# A helical minibinder against a DUF493 domain-containing protein

The starting design is a 94-residue minibinder that lays two of its helices against a DUF493 domain-containing protein from Campylobacterales. All structures and binding effects described here come from computation, not experiment.

Target sequence: MIDLSKETLALNYPCTWIYKLVCHHEKDIKEIVVDVLKTREHSVKESKTSSKGKYKSYSLELLVHNEDDRKELYKLLSDHEHIKMII

Starting design: GDEEFENYEFLEDFIENILEELLEELERSPSTPEAIRVLEALQRLLQQVPEYFEDNPEVRERAVKTLEKTIKRQPGMPKKNKKAFLSLIRKLKQ

Structure prediction before any mutation:
């Protein structure tokens, strides 16, 4: 059996996670995020505005329940047609 | 999201800022959760914008050194995490 204290300390779920999103400046980030998250509680804040870019970046913060949830959310956000980049 | 960006210059400001933040987090001797988050973010950047790393070898070198230091500082790192760190280091050295 692997040392559970070390494996558990990697991430204690549920935990707050942050995704960095990049979208075209004309897109409504709140609509995009609700399209993916439906009724899940979250906060979205613009993290950087580029004076030259046609893109904006955002920080999406929410509670993730386990590793599968975190990875599924990443995939759903990554697959969204209006999300240009997710980190 | 499965396709690589055609050209990273439209995103360069974001890539540079995000990358600097990620490496600074590792350099500050992060907790294990922080290290996992940074590892995943670096993997995603390398996958999405490999040309940024090709064009900026000093950034690749810093990333490799920082990742190697993270492993050295955490001898109790779970084997799965260590394998992922080593895999990323290998890709960055290519």
């Amino acid at each position: 059996m692997i040392d559970l204290s070390k494996e558990t300390l990697a991430l204690n779920y549920p935990c707050t996670w942050i995704y960095k999103l990049v979208c075209h400046h004309e897109k409504d980030i709140k609509e995009i995020v609700v399209d993916v998250l439906k009724t899940r509680e979250h906060s979205v804040k613009e993290s950087k505005t580029s004076s030259k870019g046609k893109y904006k970046s955002y920080s999406l913060e929410l509670l993730v329940h386990n590793e599968d949830d975190r990875k599924e959310l990443y995939k759903l956000l990554s697959d969204h047609e209006h999300i240009k980049m997710i980190i | 999201g499965d396709e690589e960006f055609e050209n990273y210059e439209f995103l360069e400001d974001f890539i540079e800022n995000i990358l600097e933040e990620l490496l600074e987090e590792l350099e500050r001797s992060p907790s294990t959760p922080e290290a996992i988050r940074v590892l995943e973010a670096l993997q995603r950047l390398l996958q999405q914008v490999p040309e940024y790393f090709e064009d900026n070898p000093e950034v690749r070198e810093r990333a490799v050194k920082t990742l190697e230091k993270t492993i050295k500082r955490q001898p109790g790192m779970p084997k799965k995490n260590k394998k992922a760190f080593l895999s990323l280091i290998r890709k960055l050295k290519q």

On binder helix 1, Phe10 and Leu11 rest on the target's Tyr55, Phe14 covers the strands around it, and Glu21 pairs with the target's Lys20. On helix 2, Arg37 lies against the target's Trp17, while Arg44 and Leu45 meet its Ile87. The target's Arg70 forms a salt bridge with binder Glu40 but also sits near the like-charged Arg44.

Each round alters the running best, initially this design, and is compared with it.

## The two helices across the target's strands

Round 1 swaps Thr32 to Ile, Ala41 to Trp and Arg44 to Val, and the variant underperforms badly in silico. Originally, these helix 2 residues graze the target's Ala10 and Ile87 or, for Arg44, lie on its Tyr74 and Ile87. No reliable complex emerges afterwards. Tryptophan may overfill the space an alanine occupied, although any of the swaps could be responsible.

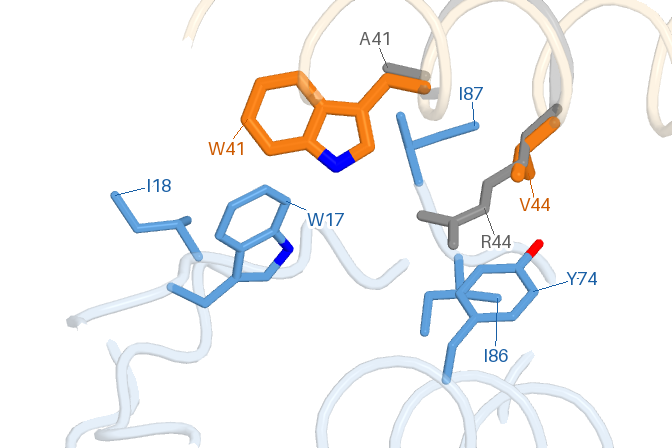
Arg44 to Val and Ala41 to Trp, overlaid on the earlier pose near Tyr74 and Ile87, with old side chains gray, new ones orange and target residues blue. The close-ups each come from a single predicted structure, whose polar contacts are dashed; a bond that most other predictions lack is treated as absent in the text.

In round 2, Phe14 to Tyr, Glu21 to Leu and Arg37 to Tyr are predicted to weaken binding greatly. The placement becomes uncertain. Leucine cannot keep the salt bridge to the target's Lys20, and the hydroxyl added at position 14 may fit poorly among its strands.

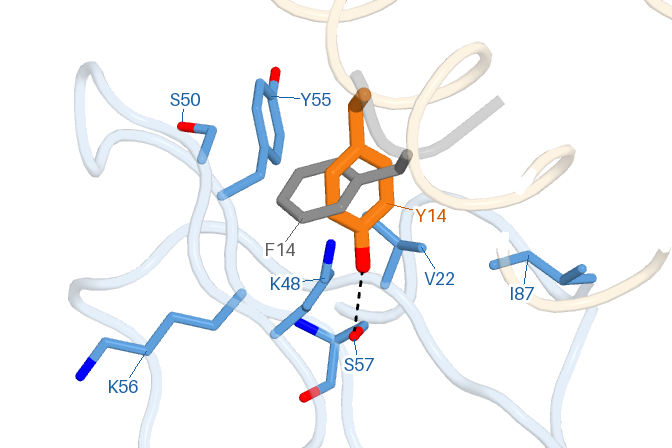
Phe14 to Tyr beside the target's Val22, Lys48 and Tyr55.

Round 3 combines Asp13 to Leu, Pro33 to Arg and Arg37 to Lys, and underperforms by a wide margin in silico. The original residues brush the target's Ser50 and rest on its Leu11 and Trp17, respectively. Without a dependable model of the variant, the cause stays open.

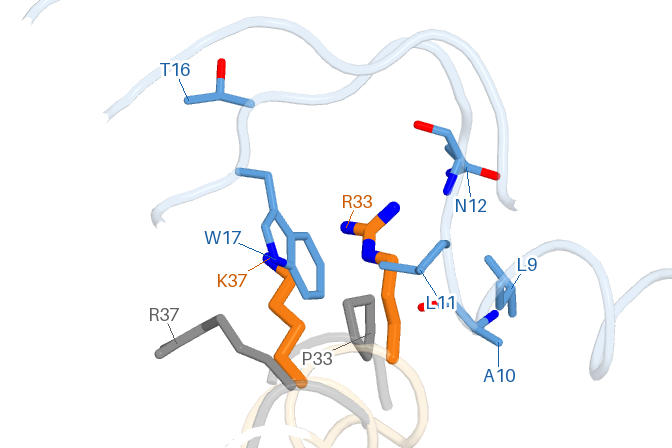
Arg37 to Lys and Pro33 to Arg, overlaid on the earlier pose near the target's Leu11 and Trp17.

Arg37 to Val and Leu45 to Tyr, in round 4, are predicted to weaken binding. The docking is again uncertain. Valine may be too short to cover the target's Trp17, or tyrosine too bulky against its Ile87.

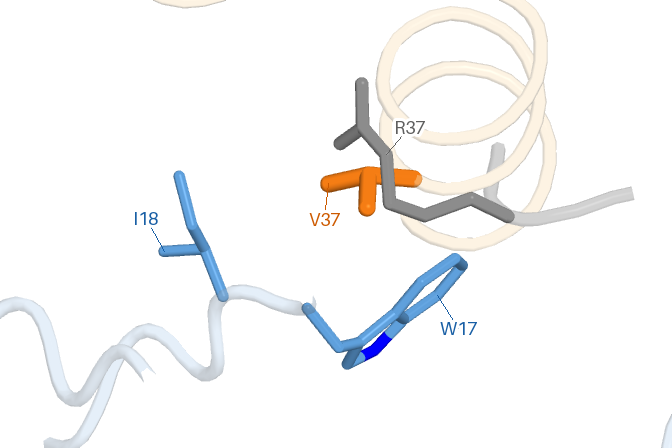
Arg37 to Val near the target's Trp17 and Ile18.

## The target's Tyr74 patch and Tyr55 face

Round 5 tries Asp13 to Ser, Pro33 to Arg and Arg44 to Asn, with little change in predicted binding. Ser13 makes no lasting contact, while Arg33 keeps the target's Leu11 and adds its Cys15. Asn44 removes the like charge near the target's Arg70 but lets go of its Ile87, so gains and losses may cancel. The starting design remains the running best.

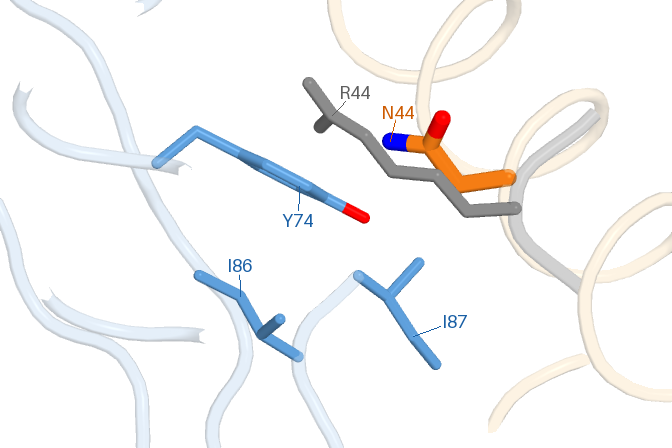
Arg44 to Asn near the target's Tyr74, Ile86 and Ile87.

Round 6 swaps Phe14 to Ile alone and is predicted to strengthen binding greatly. Isoleucine still meets the target's Val22, Ser50, Tyr55 and Lys56, though in this model not Lys48 or Ser57. Nearby, binder Phe10, Asp13 and Ile18 reach the target's Lys52, Ser51 and Lys20, respectively. A compact, branched side chain probably lets helix 1 settle better than the ring allows. Ile14 is carried forward.

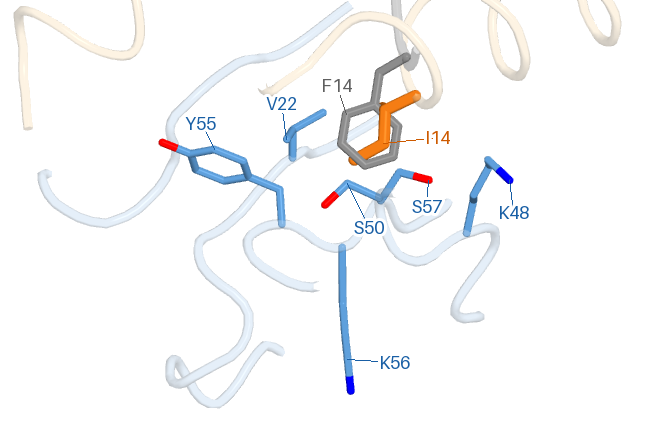
Phe14 to Ile among the target's Val22, Ser50, Tyr55 and Lys56.

With Phe5 to Trp and Gln48 to Val, round 7 underperforms in silico. Position 5, in a loop, has no stable contact either way. On helix 2, Gln48 touches the target's Met85 and hydrogen-bonds to its Ile86 backbone. Valine does neither, which may explain the decline.

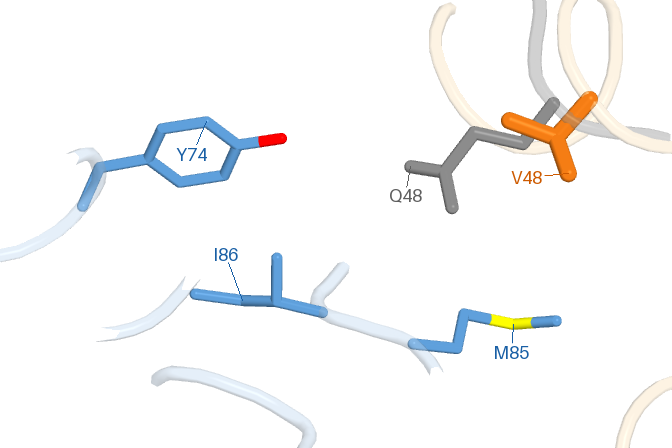
Gln48 to Val near the target's Tyr74, Met85 and Ile86.

Round 8 brings Phe10 to Asp, Ile18 to Leu and Gln48 to Asn, and outperforms the running best in silico. Where phenylalanine simply leans on the target's Lys52 and Tyr55, aspartate hydrogen-bonds to its Ser50 and to the loop backbone from Ser51 to Lys54. A carboxylate suits the backbone amides of such a lysine-rich turn. Leu18 trades the target's Lys20 for Lys48 and Ser57 while keeping Ile87, and Asn48 only skims its Tyr74. The loop bonds are a plausible source of the gain, though no swap is tested separately. All three are kept.

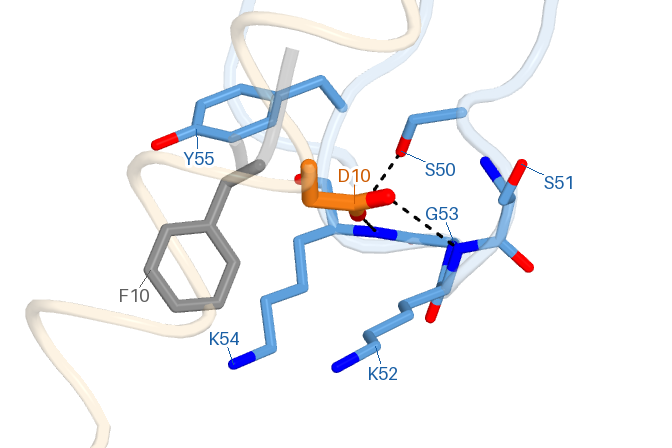
Phe10 to Asp at the target's loop from Ser50 to Lys54, beside Tyr55.

Leu11 to Phe and Lys80 to Ala, in round 9, are predicted to weaken binding. Phe11 meets the same target residues as leucine (Tyr55, Lys84 and Met85), but binder Asn7 loses its hold on the target's Lys54. On helix 5, alanine largely gives up lysine's contact with the target's Leu9 and Ala10. Either loss could matter.

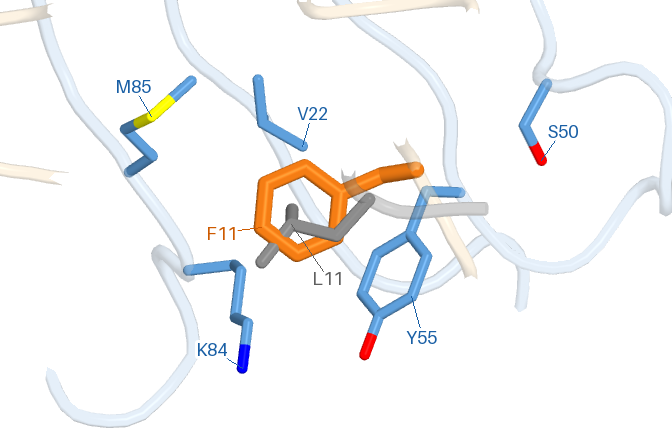
Leu11 to Phe near the target's Tyr55, Lys84 and Met85.

Round 10 pairs Leu11 to Phe with Asp13 to Ser and performs about level in silico. The ring exchanges the target's Lys84 for Val22. Serine preserves aspartate's hydrogen bonds to the target's Ser51, suggesting that a small polar group suffices there. Neither swap is retained.

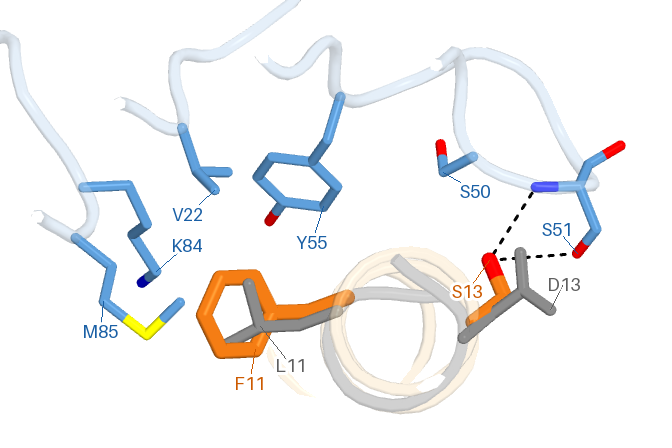
Leu11 to Phe and Asp13 to Ser near the target's Val22, Ser51 and Tyr55.

## Around the target's Ile86 and Val22

Round 11 tests Arg44 to Asn by itself, leaving predicted binding essentially unchanged. Asparagine leaves the target's Tyr74 and hydrogen-bonds to its Ile86 backbone. Removing the positive charge near the target's Arg70 thus brings no net benefit, and Arg44 stays.

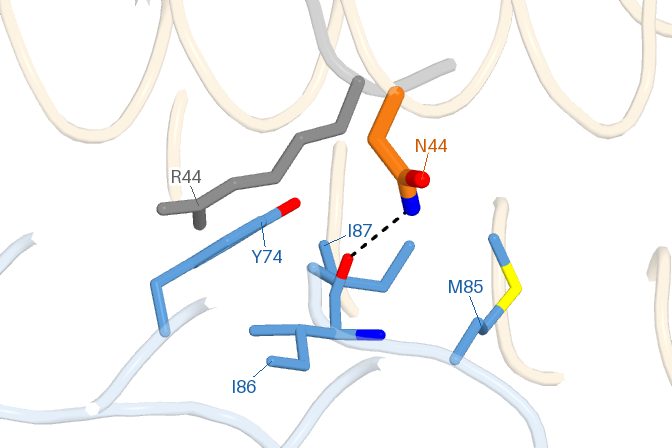
Arg44 to Asn beside the target's Tyr74 and Ile86.

In round 12, Ile14 to Leu and Glu40 to Asp underperform in silico. Asp40 keeps the salt bridge to the target's Arg70 and also touches its Trp17. Leu14 gains the target's Val22 but loses Thr49 and Lys56, and the hydrogen bond from binder Asn7 to the target's Lys54 disappears. Leucine's different branching may shift helix 1.

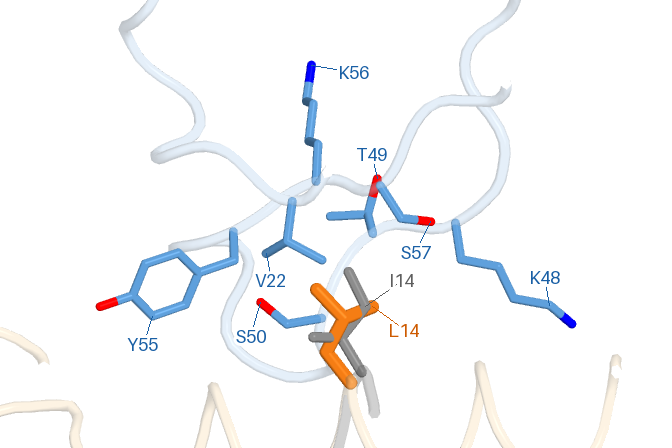
Ile14 to Leu among the target's Val22, Thr49, Tyr55 and Lys56.

Round 13 joins Leu11 to Phe with Ile14 to Leu and is predicted to weaken binding. Leu14 now matches isoleucine's contacts, but Phe11 keeps only the target's Tyr55. Binder Asn7 and Asp10 lose their hydrogen bonds to the target's Lys54 and Ser50, so the bulkier pairing may unsettle the grip on the loop.

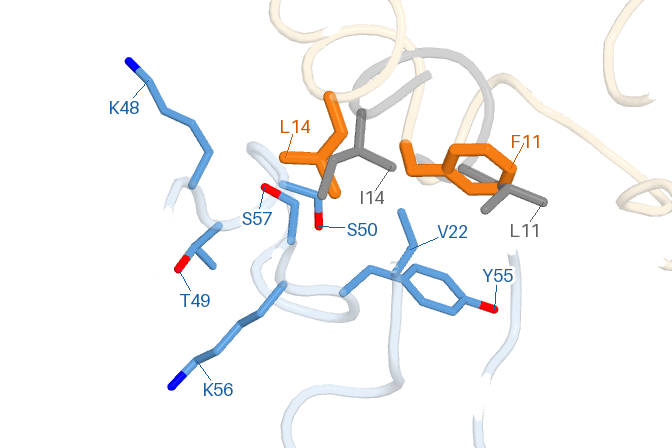
Ile14 to Leu and Leu11 to Phe around the target's Ser50 and Tyr55.

Predicted binding holds steady in round 14, with Leu18 to His and Leu39 to Met. Histidine retains leucine's contacts, reaches the target's Lys20 and hydrogen-bonds to its Ser57. However, binder Glu21 loses its salt bridge to that lysine, perhaps offsetting the gain. On helix 2, Met39 rests on the target's Leu9 just as leucine does. Neither swap is adopted.

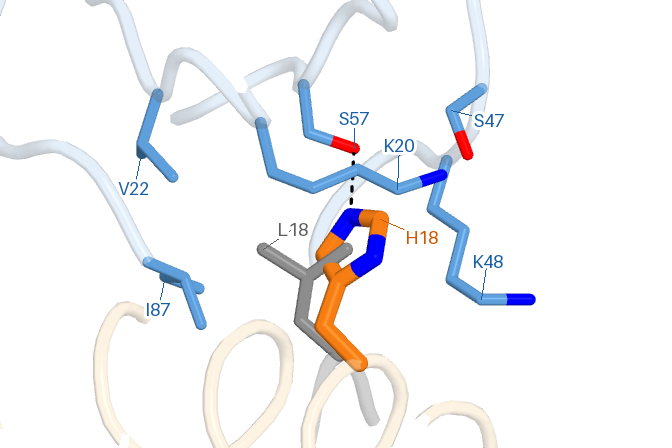
Leu18 to His near the target's Lys20, Lys48, Ser57 and Ile87.

Round 15 swaps only Leu11 to Gln and underperforms in silico. Glutamine abandons the target's Tyr55, Lys84 and Met85, and hydrogen bonds to its Ser50 and Lys54 also go. New backbone bonds from binder Gly1 to the target's Ser78, His80 and Ile83 do not compensate. Position 11 appears to need a nonpolar side chain.

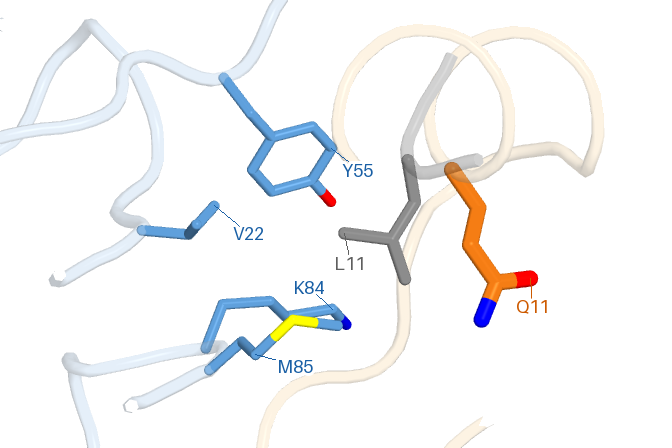
Leu11 to Gln near the target's Tyr55, Lys84 and Met85.

Round 16 combines Leu11 to Phe, Arg37 to Asn and Arg44 to Asn, and is predicted to weaken binding sharply. Phe11 adds the target's Val22, Asn37 stays on its Trp17, and Asn44 hydrogen-bonds to its Tyr74. The hydrogen bonds from binder Asn7 and Asp10 to the target's Lys54 and Ser50 are lost, but the contacts do not account for so large a drop.

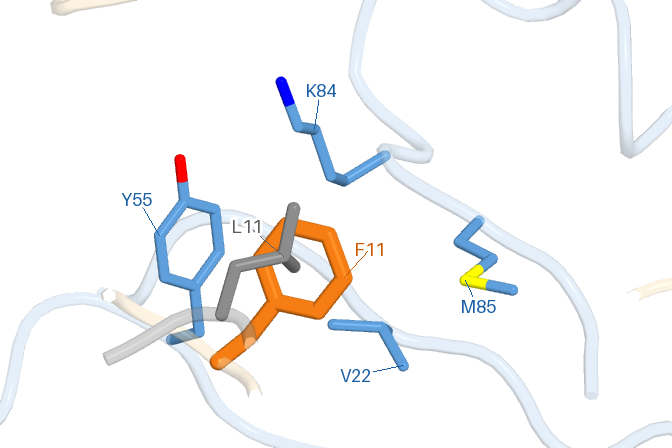
Leu11 to Phe beside the target's Val22, Tyr55 and Met85.

## Helix 2 and the target's N-terminal region

Pro33 to Arg, Gln43 to Arg and Lys80 to Ile make round 17 a near tie in silico. Arg33 moves from the target's Leu11 to Cys15, and Ile80 from its Leu9 to Thr8. Arg43 keeps the target's Leu4 and adds a salt bridge to its Glu7, while binder Asp10 loses the target's Ser50. An exposed ion pair may be worth little, and the running best stands.

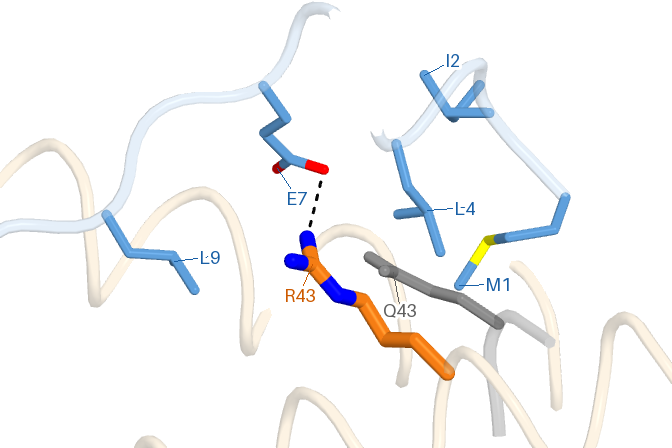
Gln43 to Arg near the target's Leu4 and Glu7.

Round 18, with Arg37 to Asn and Ala41 to Ser, is predicted to strengthen binding. Asparagine remains against the target's Trp17 and adds a hydrogen bond to its Ile18 backbone, a natural partner for a short amide. Serine, like alanine, fits against the target's Ile87. In round 16, Asn37 gains no such bond, so any benefit probably depends on its neighbours. Both swaps are carried forward.

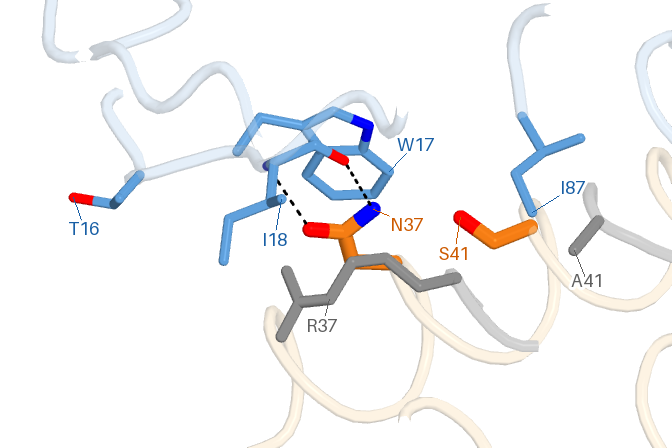
Arg37 to Asn and Ala41 to Ser near the target's Trp17, Ile18 and Ile87.

In round 19, Pro33 to Gly, Glu40 to Lys and Arg44 to Lys perform comparably to the running best in silico. Glycine gives up the target's Cys15, while Lys44 keeps its Tyr74 and Ile87. Lys40 forfeits the salt bridge to the target's Arg70 but lies along its Leu9 and Trp17, which may make up the difference. These swaps are not kept.

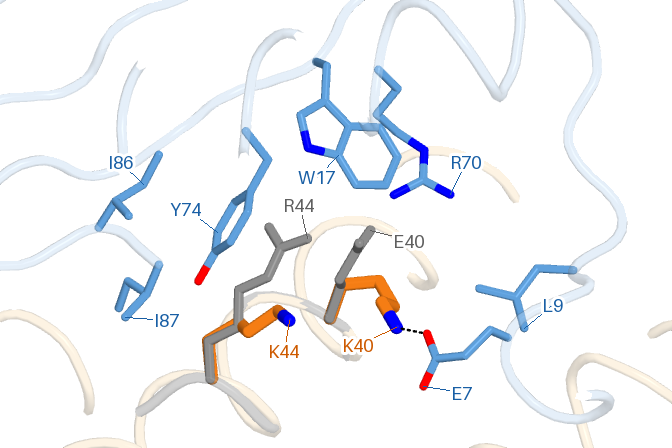
Arg44 to Lys and Glu40 to Lys near the target's Trp17, Arg70 and Tyr74.

## The assembled interface

The best design overall comes from round 18 and carries Asp10, Ile14, Leu18, Asn37, Ser41 and Asn48. It is predicted to bind far more strongly than the starting design, and its interface is modelled with confidence.

Final design: GDEEFENYEDLEDIIENLLEELLEELERSPSTPEAINVLESLQRLLQNVPEYFEDNPEVRERAVKTLEKTIKRQPGMPKKNKKAFLSLIRKLKQ

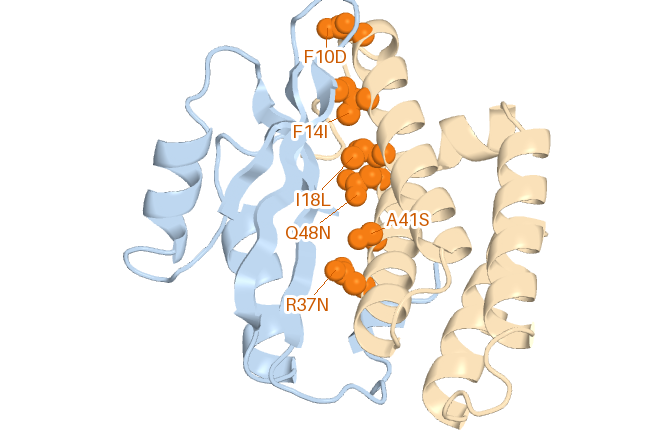
The whole final complex, with the target pale blue, the binder pale orange and side chains that differ from the start as orange spheres.

On helix 1, the predictions favor isoleucine at position 14, against the strands around the target's Tyr55. Its advantage over phenylalanine is the clearest single effect. They also favor leucine at 11 and small polar residues facing the target's Ser50 to Lys54 loop: aspartate at 10, and aspartate or serine at 13. Binder Leu18 and Glu21 meet the target's Lys20 with packing and opposite charge, respectively.

On helix 2, the favored combination is a short amide at 37 for the target's Ile18 backbone, with a small residue at 41 and leucine at 45 against its Ile87. Positions 33, 40 and 44 appear tolerant, even of changes in charge.

The predictions argue against phenylalanine at 14 and glutamine at 11. Less certainly, because these come with other swaps, they discourage phenylalanine at 11, leucine or tyrosine at 14, large aromatics at 41 or 45, and valine at 48.